The surface covered by this nanobody ran across a strand of the bacterial sporulation initiation phosphotransferase F and onto the neighbouring helices and loops. It combined hydrophobic side chains and exposed backbone with many charged residues.

Target sequence: MGNERKKILVVDDEVLIGITLRIVLSSEGAVEYAANGKEALEKIAGATYDVFIVDMNMPIMNGMEFYKEAVKTFSGIKERIIFFTGTCEESCLSFFREHKLRYLAKPSEPEYLKDSVREILEQNQTLIVNS

Starting nanobody: QVQLQESGGGLVQAGGSLRLSCAVSGSFSRIQNMGWYRQAPGKQREFVASIDINGNTNYRDSVKGRFTISRDNAKNTVYLQMNSLKPEDTAVYYCNALSMGRGPSGPIEDYWGQGTQVTVSS

Backbone model:
């Protein structure tokens, strides 16, 4: 819908990532920022988001902890989340493998990240019926 | 869809070297992470090394300094250079790829090769 603006939550403890992704993703939706998993949980309690871009390594509540809590109360998060993270230890890779989550290694080309966001938005729009 | 084919295994004396190759067919550019795992008889499969699309690497502690993982995007191939081999490195070595799902993006898809045998004699 041309009138409905999508909401994107960036969860990353590096403020420059938040600033950069606001610029990169502004064409895709309104970008909001949380500095850790706890802030992100507070934001999803008060608003609906269409896409989550989440770092793994954050203070207070990391990306894995955030996902495990969020999935309990926001049933659609698996289909709406992209993990966007740097070097990934085996425990991190096992997590993505076990849960079949979306993962992009930092850094990523801006257009690739935008394409990933667009695919989530398209896949999770209104019911797609073969009619 | 991604297919993985390992090669380069064999029999080698302790202290020797081998280079494993993992050739990728299909959507190589969507692979976010590739790695090597190994399984000795009667043991669970264990992580050996990984390399992401940007070249960042991780290693199992027991192989660090002896093994080097590398990636050649022009050849769609990942390598494991194994130096100073020990009998405890004897195993079937499996290539693994974590790829974005079908199309430009999607949930991670997990791909495995059929394995290549490495035997280190004492």

All structures, and every gain or loss in binding, were computed predictions that no experiment checked. Residues are numbered sequentially along each chain, not by an antibody scheme. Each mutant was made from and compared with the reference, the best design up to that point.

## Mutant 1: positions 30, 54 and 104

Binder Arg30 went to Lys, Asn54 to Met and Pro104 to Asn. Asn54 had hydrogen-bonded to the backbone of target Lys106 and Pro107 and rested against that proline, while Arg30 and Pro104 had grazed target Tyr112 and Glu119, respectively.

The mutant scored about level with the reference and was not kept. Met54 retained only the proline contact and Lys30 had no steady partner, but binder residues 104 to 106 engaged target Tyr112, Asp115 and Glu119, possibly offsetting the losses.

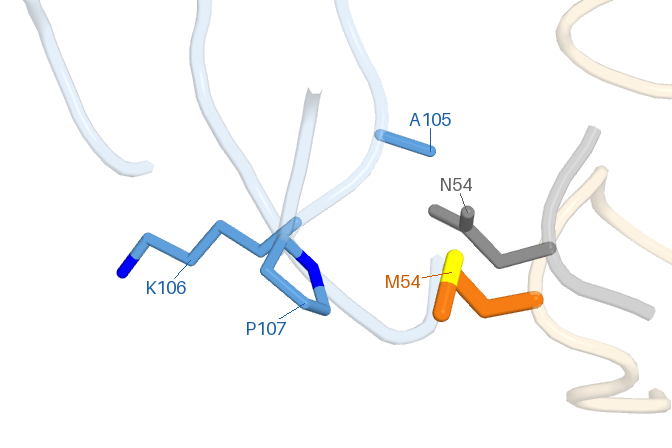
Asn54 to Met, with the old side chain gray, the new one orange, and target Ala105, Lys106 and Pro107 blue. Each close-up shows one of several predicted models, with close polar atoms joined by dashes; the discussion ignores those that don't recur across predictions.

## Mutant 2: position 32

In CDR1, Gln32 to Leu replaced a residue that lay against target Tyr103 and Leu104 and hydrogen-bonded to the Ala105 backbone.

By the score it was far inferior, and no reliable binding pose emerged. Leucine's side chain cannot form that hydrogen bond, which may have anchored the loop.

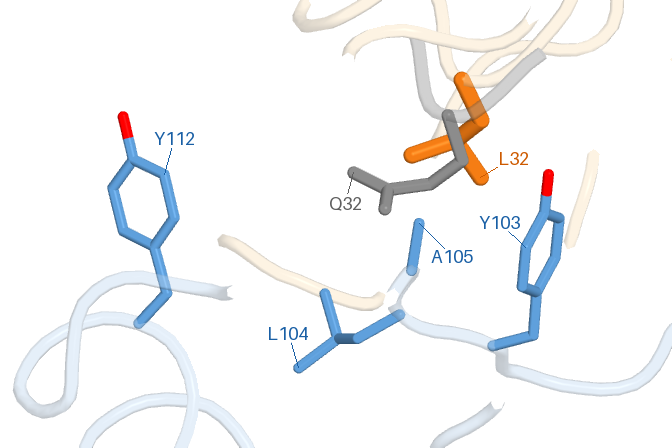
Gln32 to Leu beside target Tyr103, Leu104, Ala105 and Tyr112.

## Mutant 3: positions 56 and 58

CDR2 received Asn56 to Gly and Asn58 to Ala. Asn56 had brushed target Thr87 and Lys106; Asn58 had contacted target Glu89 and hydrogen-bonded to the Cys88 backbone.

The pair proved superior by the score and became the reference. Both smaller residues made only faint contact. Binder Asn33 gained target Tyr103, while binder Tyr37 lost target Glu90. These contacts did not explain the gain.

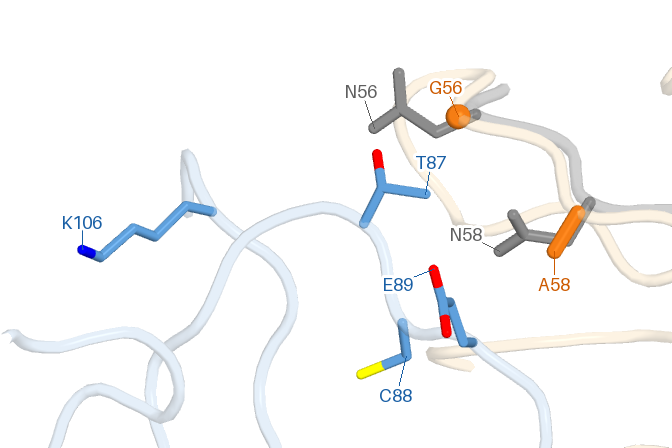
Asn56 to Gly and Asn58 to Ala near target Thr87, Cys88, Glu89 and Lys106.

## Mutant 4: position 54

Asn54 to Gln lengthened the binder amide that bonded to the backbone of target Lys106 and Pro107.

The score placed it as inferior. Gln54 lay against both residues but hydrogen-bonded only to Pro107. Its amide may have fitted less well, although methionine had lost both bonds without a net penalty in mutant 1.

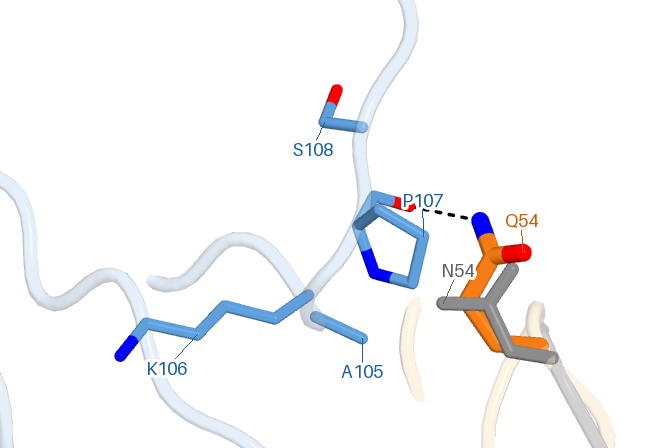
Asn54 to Gln beside target Ala105 through Ser108.

## Mutant 5: positions 54, 107 and 110

The substitutions were Asn54 to Asp, Pro107 to Trp and Asp110 to Tyr. Asn54 had held the target backbone, binder Pro107 had covered target Lys100, Leu101 and Arg102, and Asp110 had formed a salt bridge with target Arg97.

This combination was inferior by the score. The nanobody docked differently, with Tyr110 at target Leu16 and Thr20, Trp107 scarcely engaged and Asp54 free. Losing the salt bridge may have contributed, but no substitution was isolated.

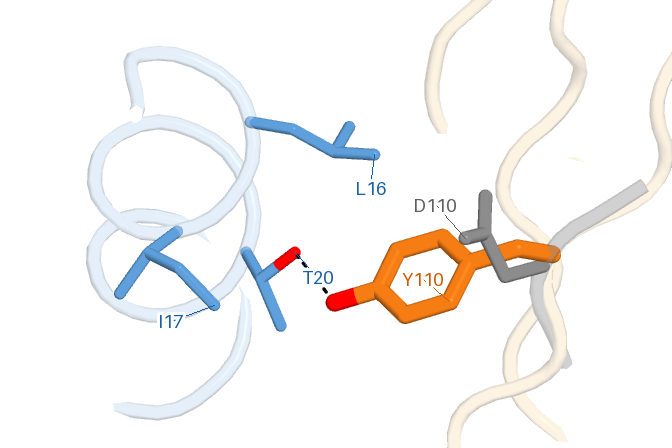
Asp110 to Tyr near target Leu16, Ile17 and Thr20, with the old binder laid onto the new pose.

## Mutant 6: position 96

Asn96 to Tyr altered a CDR3 residue that hydrogen-bonded to target Arg97.

The result scored as inferior to the reference. Tyr96 leaned on the arginine without the bond, suggesting that a compact polar partner suited it better than a ring.

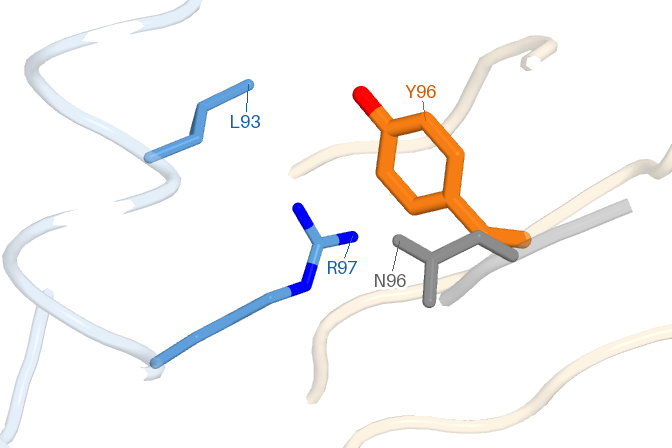
Asn96 to Tyr with target Leu93 and Arg97.

## Mutant 7: positions 52 and 110

Binder Asp52, which sat against target Ala105, went to Ala, and Asp110, the salt-bridge partner of target Arg97, went to Arg.

Far inferior by the score, this mutant could not be placed reliably on the target. Repulsion between the two arginines was a plausible cause, though Ala52 could also have mattered.

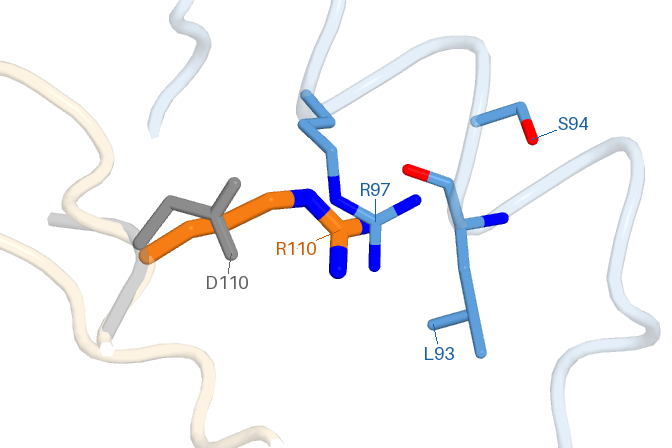
Asp110 to Arg near target Leu93, Ser94 and Arg97, with the mutant laid onto the earlier design's pose.

## Mutant 8: positions 54, 103 and 104

Asn54 to Ser, at the backbone-binding site in CDR2, came with Gly103 to Arg and Pro104 to Phe in CDR3, where the old residues had skimmed target Glu119 and Gln123.

The score was essentially unchanged, and the reference stayed. Ser54 kept the bond to target Lys106, Arg103 found no steady partner, and Phe104 only grazed target Glu119. The added CDR3 bulk apparently went unused.

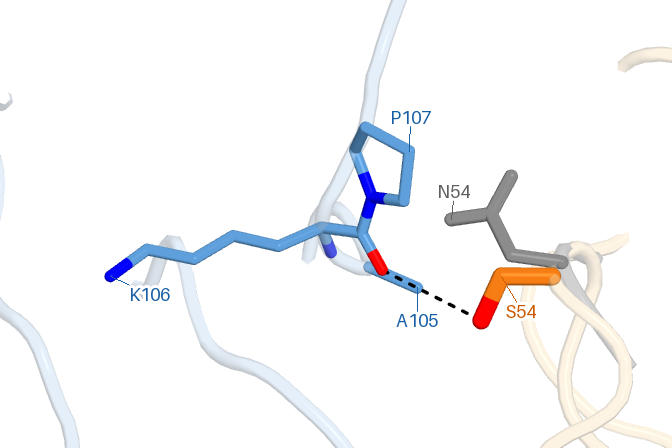
Asn54 to Ser beside target Ala105, Lys106 and Pro107.

## Mutant 9: positions 58 and 107

Binder Ala58, in faint contact with target Cys88 and Glu89, went to Glu. Binder Pro107, lying across target Lys100 to Arg102, went to Val.

Together they were inferior by the score. Glu58 met target Thr87 and Glu89, and Val107 kept only target Lys100. Adjacent negative charges or the lost proline packing may have outweighed contacts regained by binder Tyr37 and Leu98.

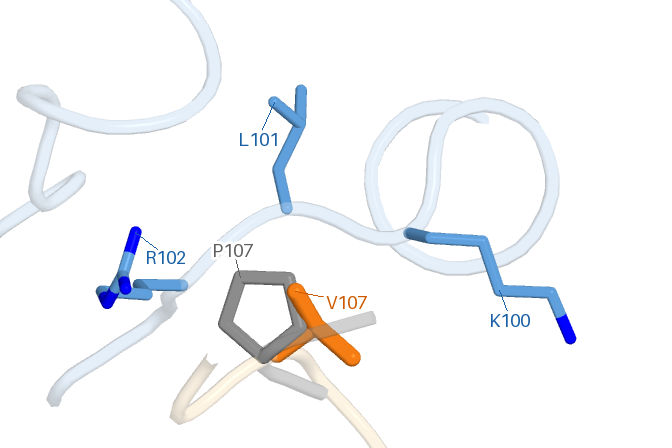
Pro107 to Val with target Lys100, Leu101 and Arg102.

## Mutant 10: position 30

Arg30 to Asn shortened a CDR1 side chain that just reached target Tyr112.

It scored on a par with the reference and was not retained. Asn30 made no lasting contact, so the arginine had probably contributed little in this background.

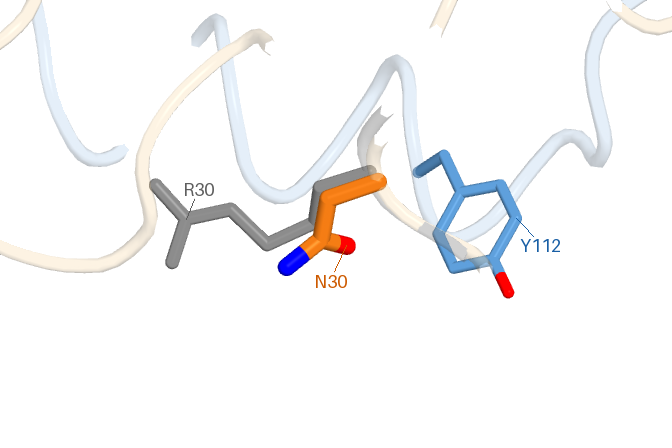
Arg30 to Asn near target Tyr112.

## Mutant 11: positions 100 and 103

In CDR3, Met100 went to Leu and Gly103 to Ser. The methionine had rested on target Leu104, and the glycine had brushed target Glu119.

The score hardly moved, leaving the reference in place. Leu100 touched target Leu104 and Tyr112, Ser103 was free, and binder Ile108 lost some packing. Either hydrophobic side chain seemed to serve at position 100.

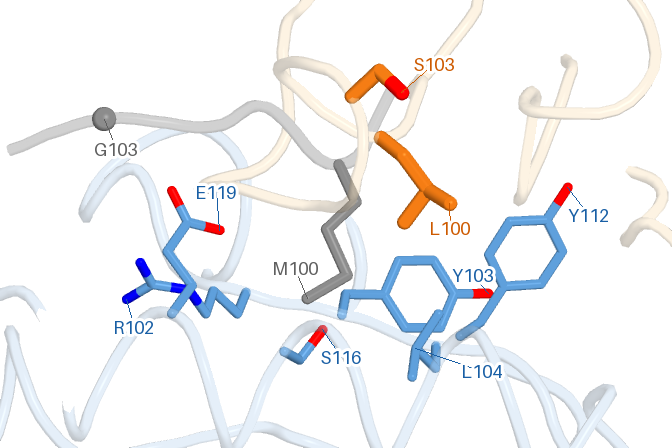
Met100 to Leu and Gly103 to Ser among target residues including Leu104, Tyr112 and Glu119.

## Mutant 12: positions 52 and 53

Asp52 to Glu and Ile53 to Ser changed two CDR2 residues that met target Ala105, the isoleucine only lightly.

By the score, the mutant was inferior. Glu52 added hydrogen bonds to target Tyr103 and the Cys88 backbone, but Ser53 disengaged, and binder Asn33, Asn54 and Met100 all lost packing. The new bonds may have come at the expense of the surrounding fit.

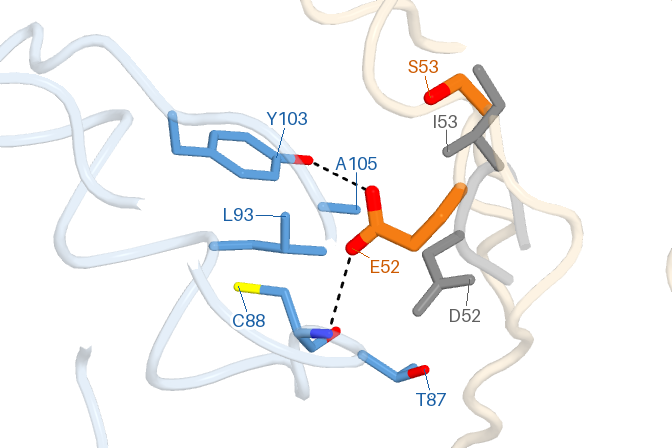
Asp52 to Glu and Ile53 to Ser with target Thr87, Cys88, Leu93, Tyr103 and Ala105.

## Mutant 13: position 29

Ser29 to Arg changed a CDR1 residue that had no steady contact with the target.

This single substitution was superior by the score and was carried forward. Arg29 formed salt bridges with target Asp115 and Glu119. Binder Arg30 gained one with target Glu109, and Met100 reached target Tyr112. A long, positive side chain probably suited this acidic helix face, which serine could not reach.

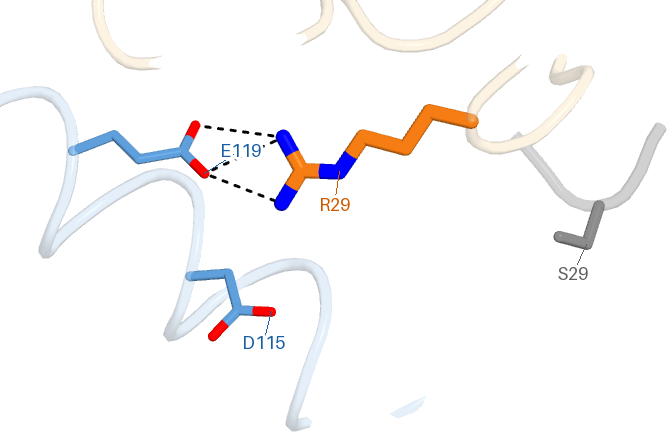
Ser29 to Arg near target Asp115 and Glu119, with the old binder laid onto the new pose.

## Mutant 14: position 104

Binder Pro104, in glancing contact with target Arg102, Glu119 and Gln123, went to Ile.

Mutant and reference scored alike, so the proline stayed. Ile104 merely brushed target Gln123, consistent with a tolerant position at the rim.

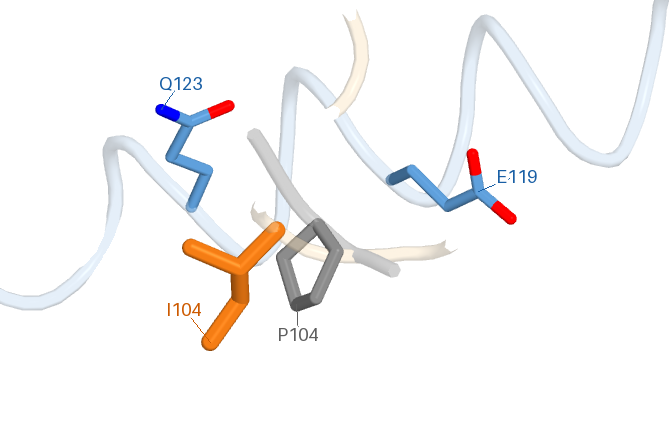
Pro104 to Ile near target Glu119 and Gln123.

## Mutant 15: positions 57, 58 and 106

Binder Thr57 went to Tyr, Ala58 back to Asn, and Gly106 to Ser. Ala58 had by now settled against target Glu89, while Thr57 and Gly106 had grazed target Thr87 and Arg102, respectively.

The three together scored as superior and formed the new reference. Asn58 recovered its bond to the target Cys88 backbone, Tyr57 still only grazed Thr87, and Ser106 was free. CDR3 contacts shifted, with Ile108 losing its backbone bond to target Leu101. The recovered bond may have helped, but it was not isolated, and mutant 3 had improved while losing it.

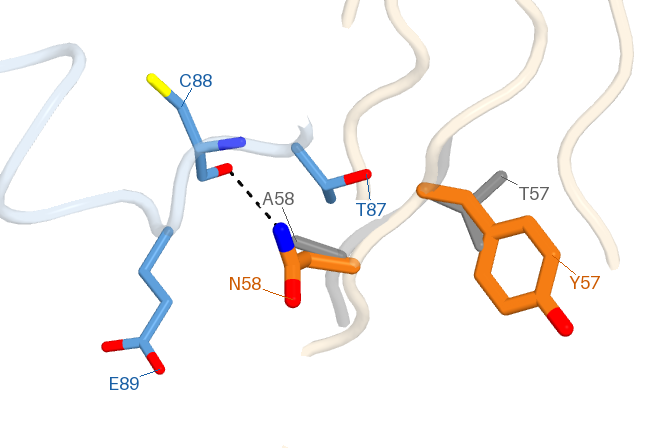
Ala58 to Asn and Thr57 to Tyr beside target Thr87, Cys88 and Glu89.

## Mutant 16: positions 33 and 103

Asn33 to Met in CDR1 accompanied Gly103 to Leu in CDR3. Asn33 had nestled against target Leu93 and Tyr103, and Gly103 had skimmed target Glu119.

The outcome was far inferior by the score. Met33 kept the same neighbours and Leu103 made no steady contact, but the salt bridges from binder Arg29 to target Asp115 and binder Arg30 to target Glu109 vanished. Since position 103 had tolerated other residues, the larger methionine disturbing CDR1 seemed the likelier cause.

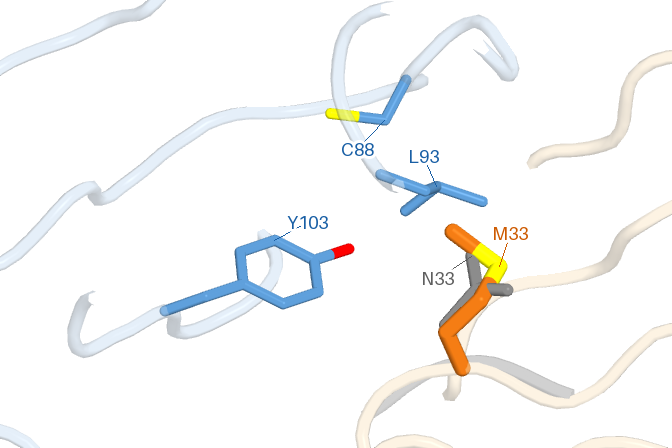
Asn33 to Met with target Cys88, Leu93 and Tyr103.

## What the predictions favored

Mutant 15 was the best design, far superior to the start by the score and with a confidently modelled interface. Its net substitutions were Ser29 to Arg, Asn56 to Gly, Thr57 to Tyr and Gly106 to Ser.

Final nanobody: QVQLQESGGGLVQAGGSLRLSCAVSGSFRRIQNMGWYRQAPGKQREFVASIDINGGYNYRDSVKGRFTISRDNAKNTVYLQMNSLKPEDTAVYYCNALSMGRGPSSPIEDYWGQGTQVTVSS

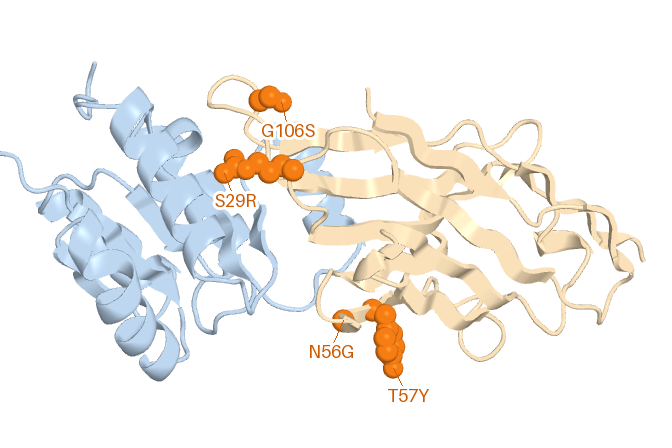
The final complex, with the target pale blue, the binder pale orange and side chains that differ from the start as orange spheres.

The predictions favored a long, positive side chain at binder position 29, facing target Asp115 and Glu119, the only gain traced to one substitution. They also favored polar groups that met the target's backbone, most clearly Gln32 and less strictly Asn54 and Asn58, and compact polar or acidic partners for target Arg97 at binder positions 96 and 110. Hydrophobic packing came from binder Leu98, Met100, Pro107 and Ile108, whereas changes at binder positions 103 and 104 brought no evident benefit.

The modelled results argued against hydrophobic or aromatic replacements for the hydrogen-bonding side chains at binder positions 32 and 96. More tentatively, because the substitutions came in combinations, they argued against enlarging binder residues 33 or 52, placing an acid at 58, or giving up the proline at 107 or the negative charge at 110.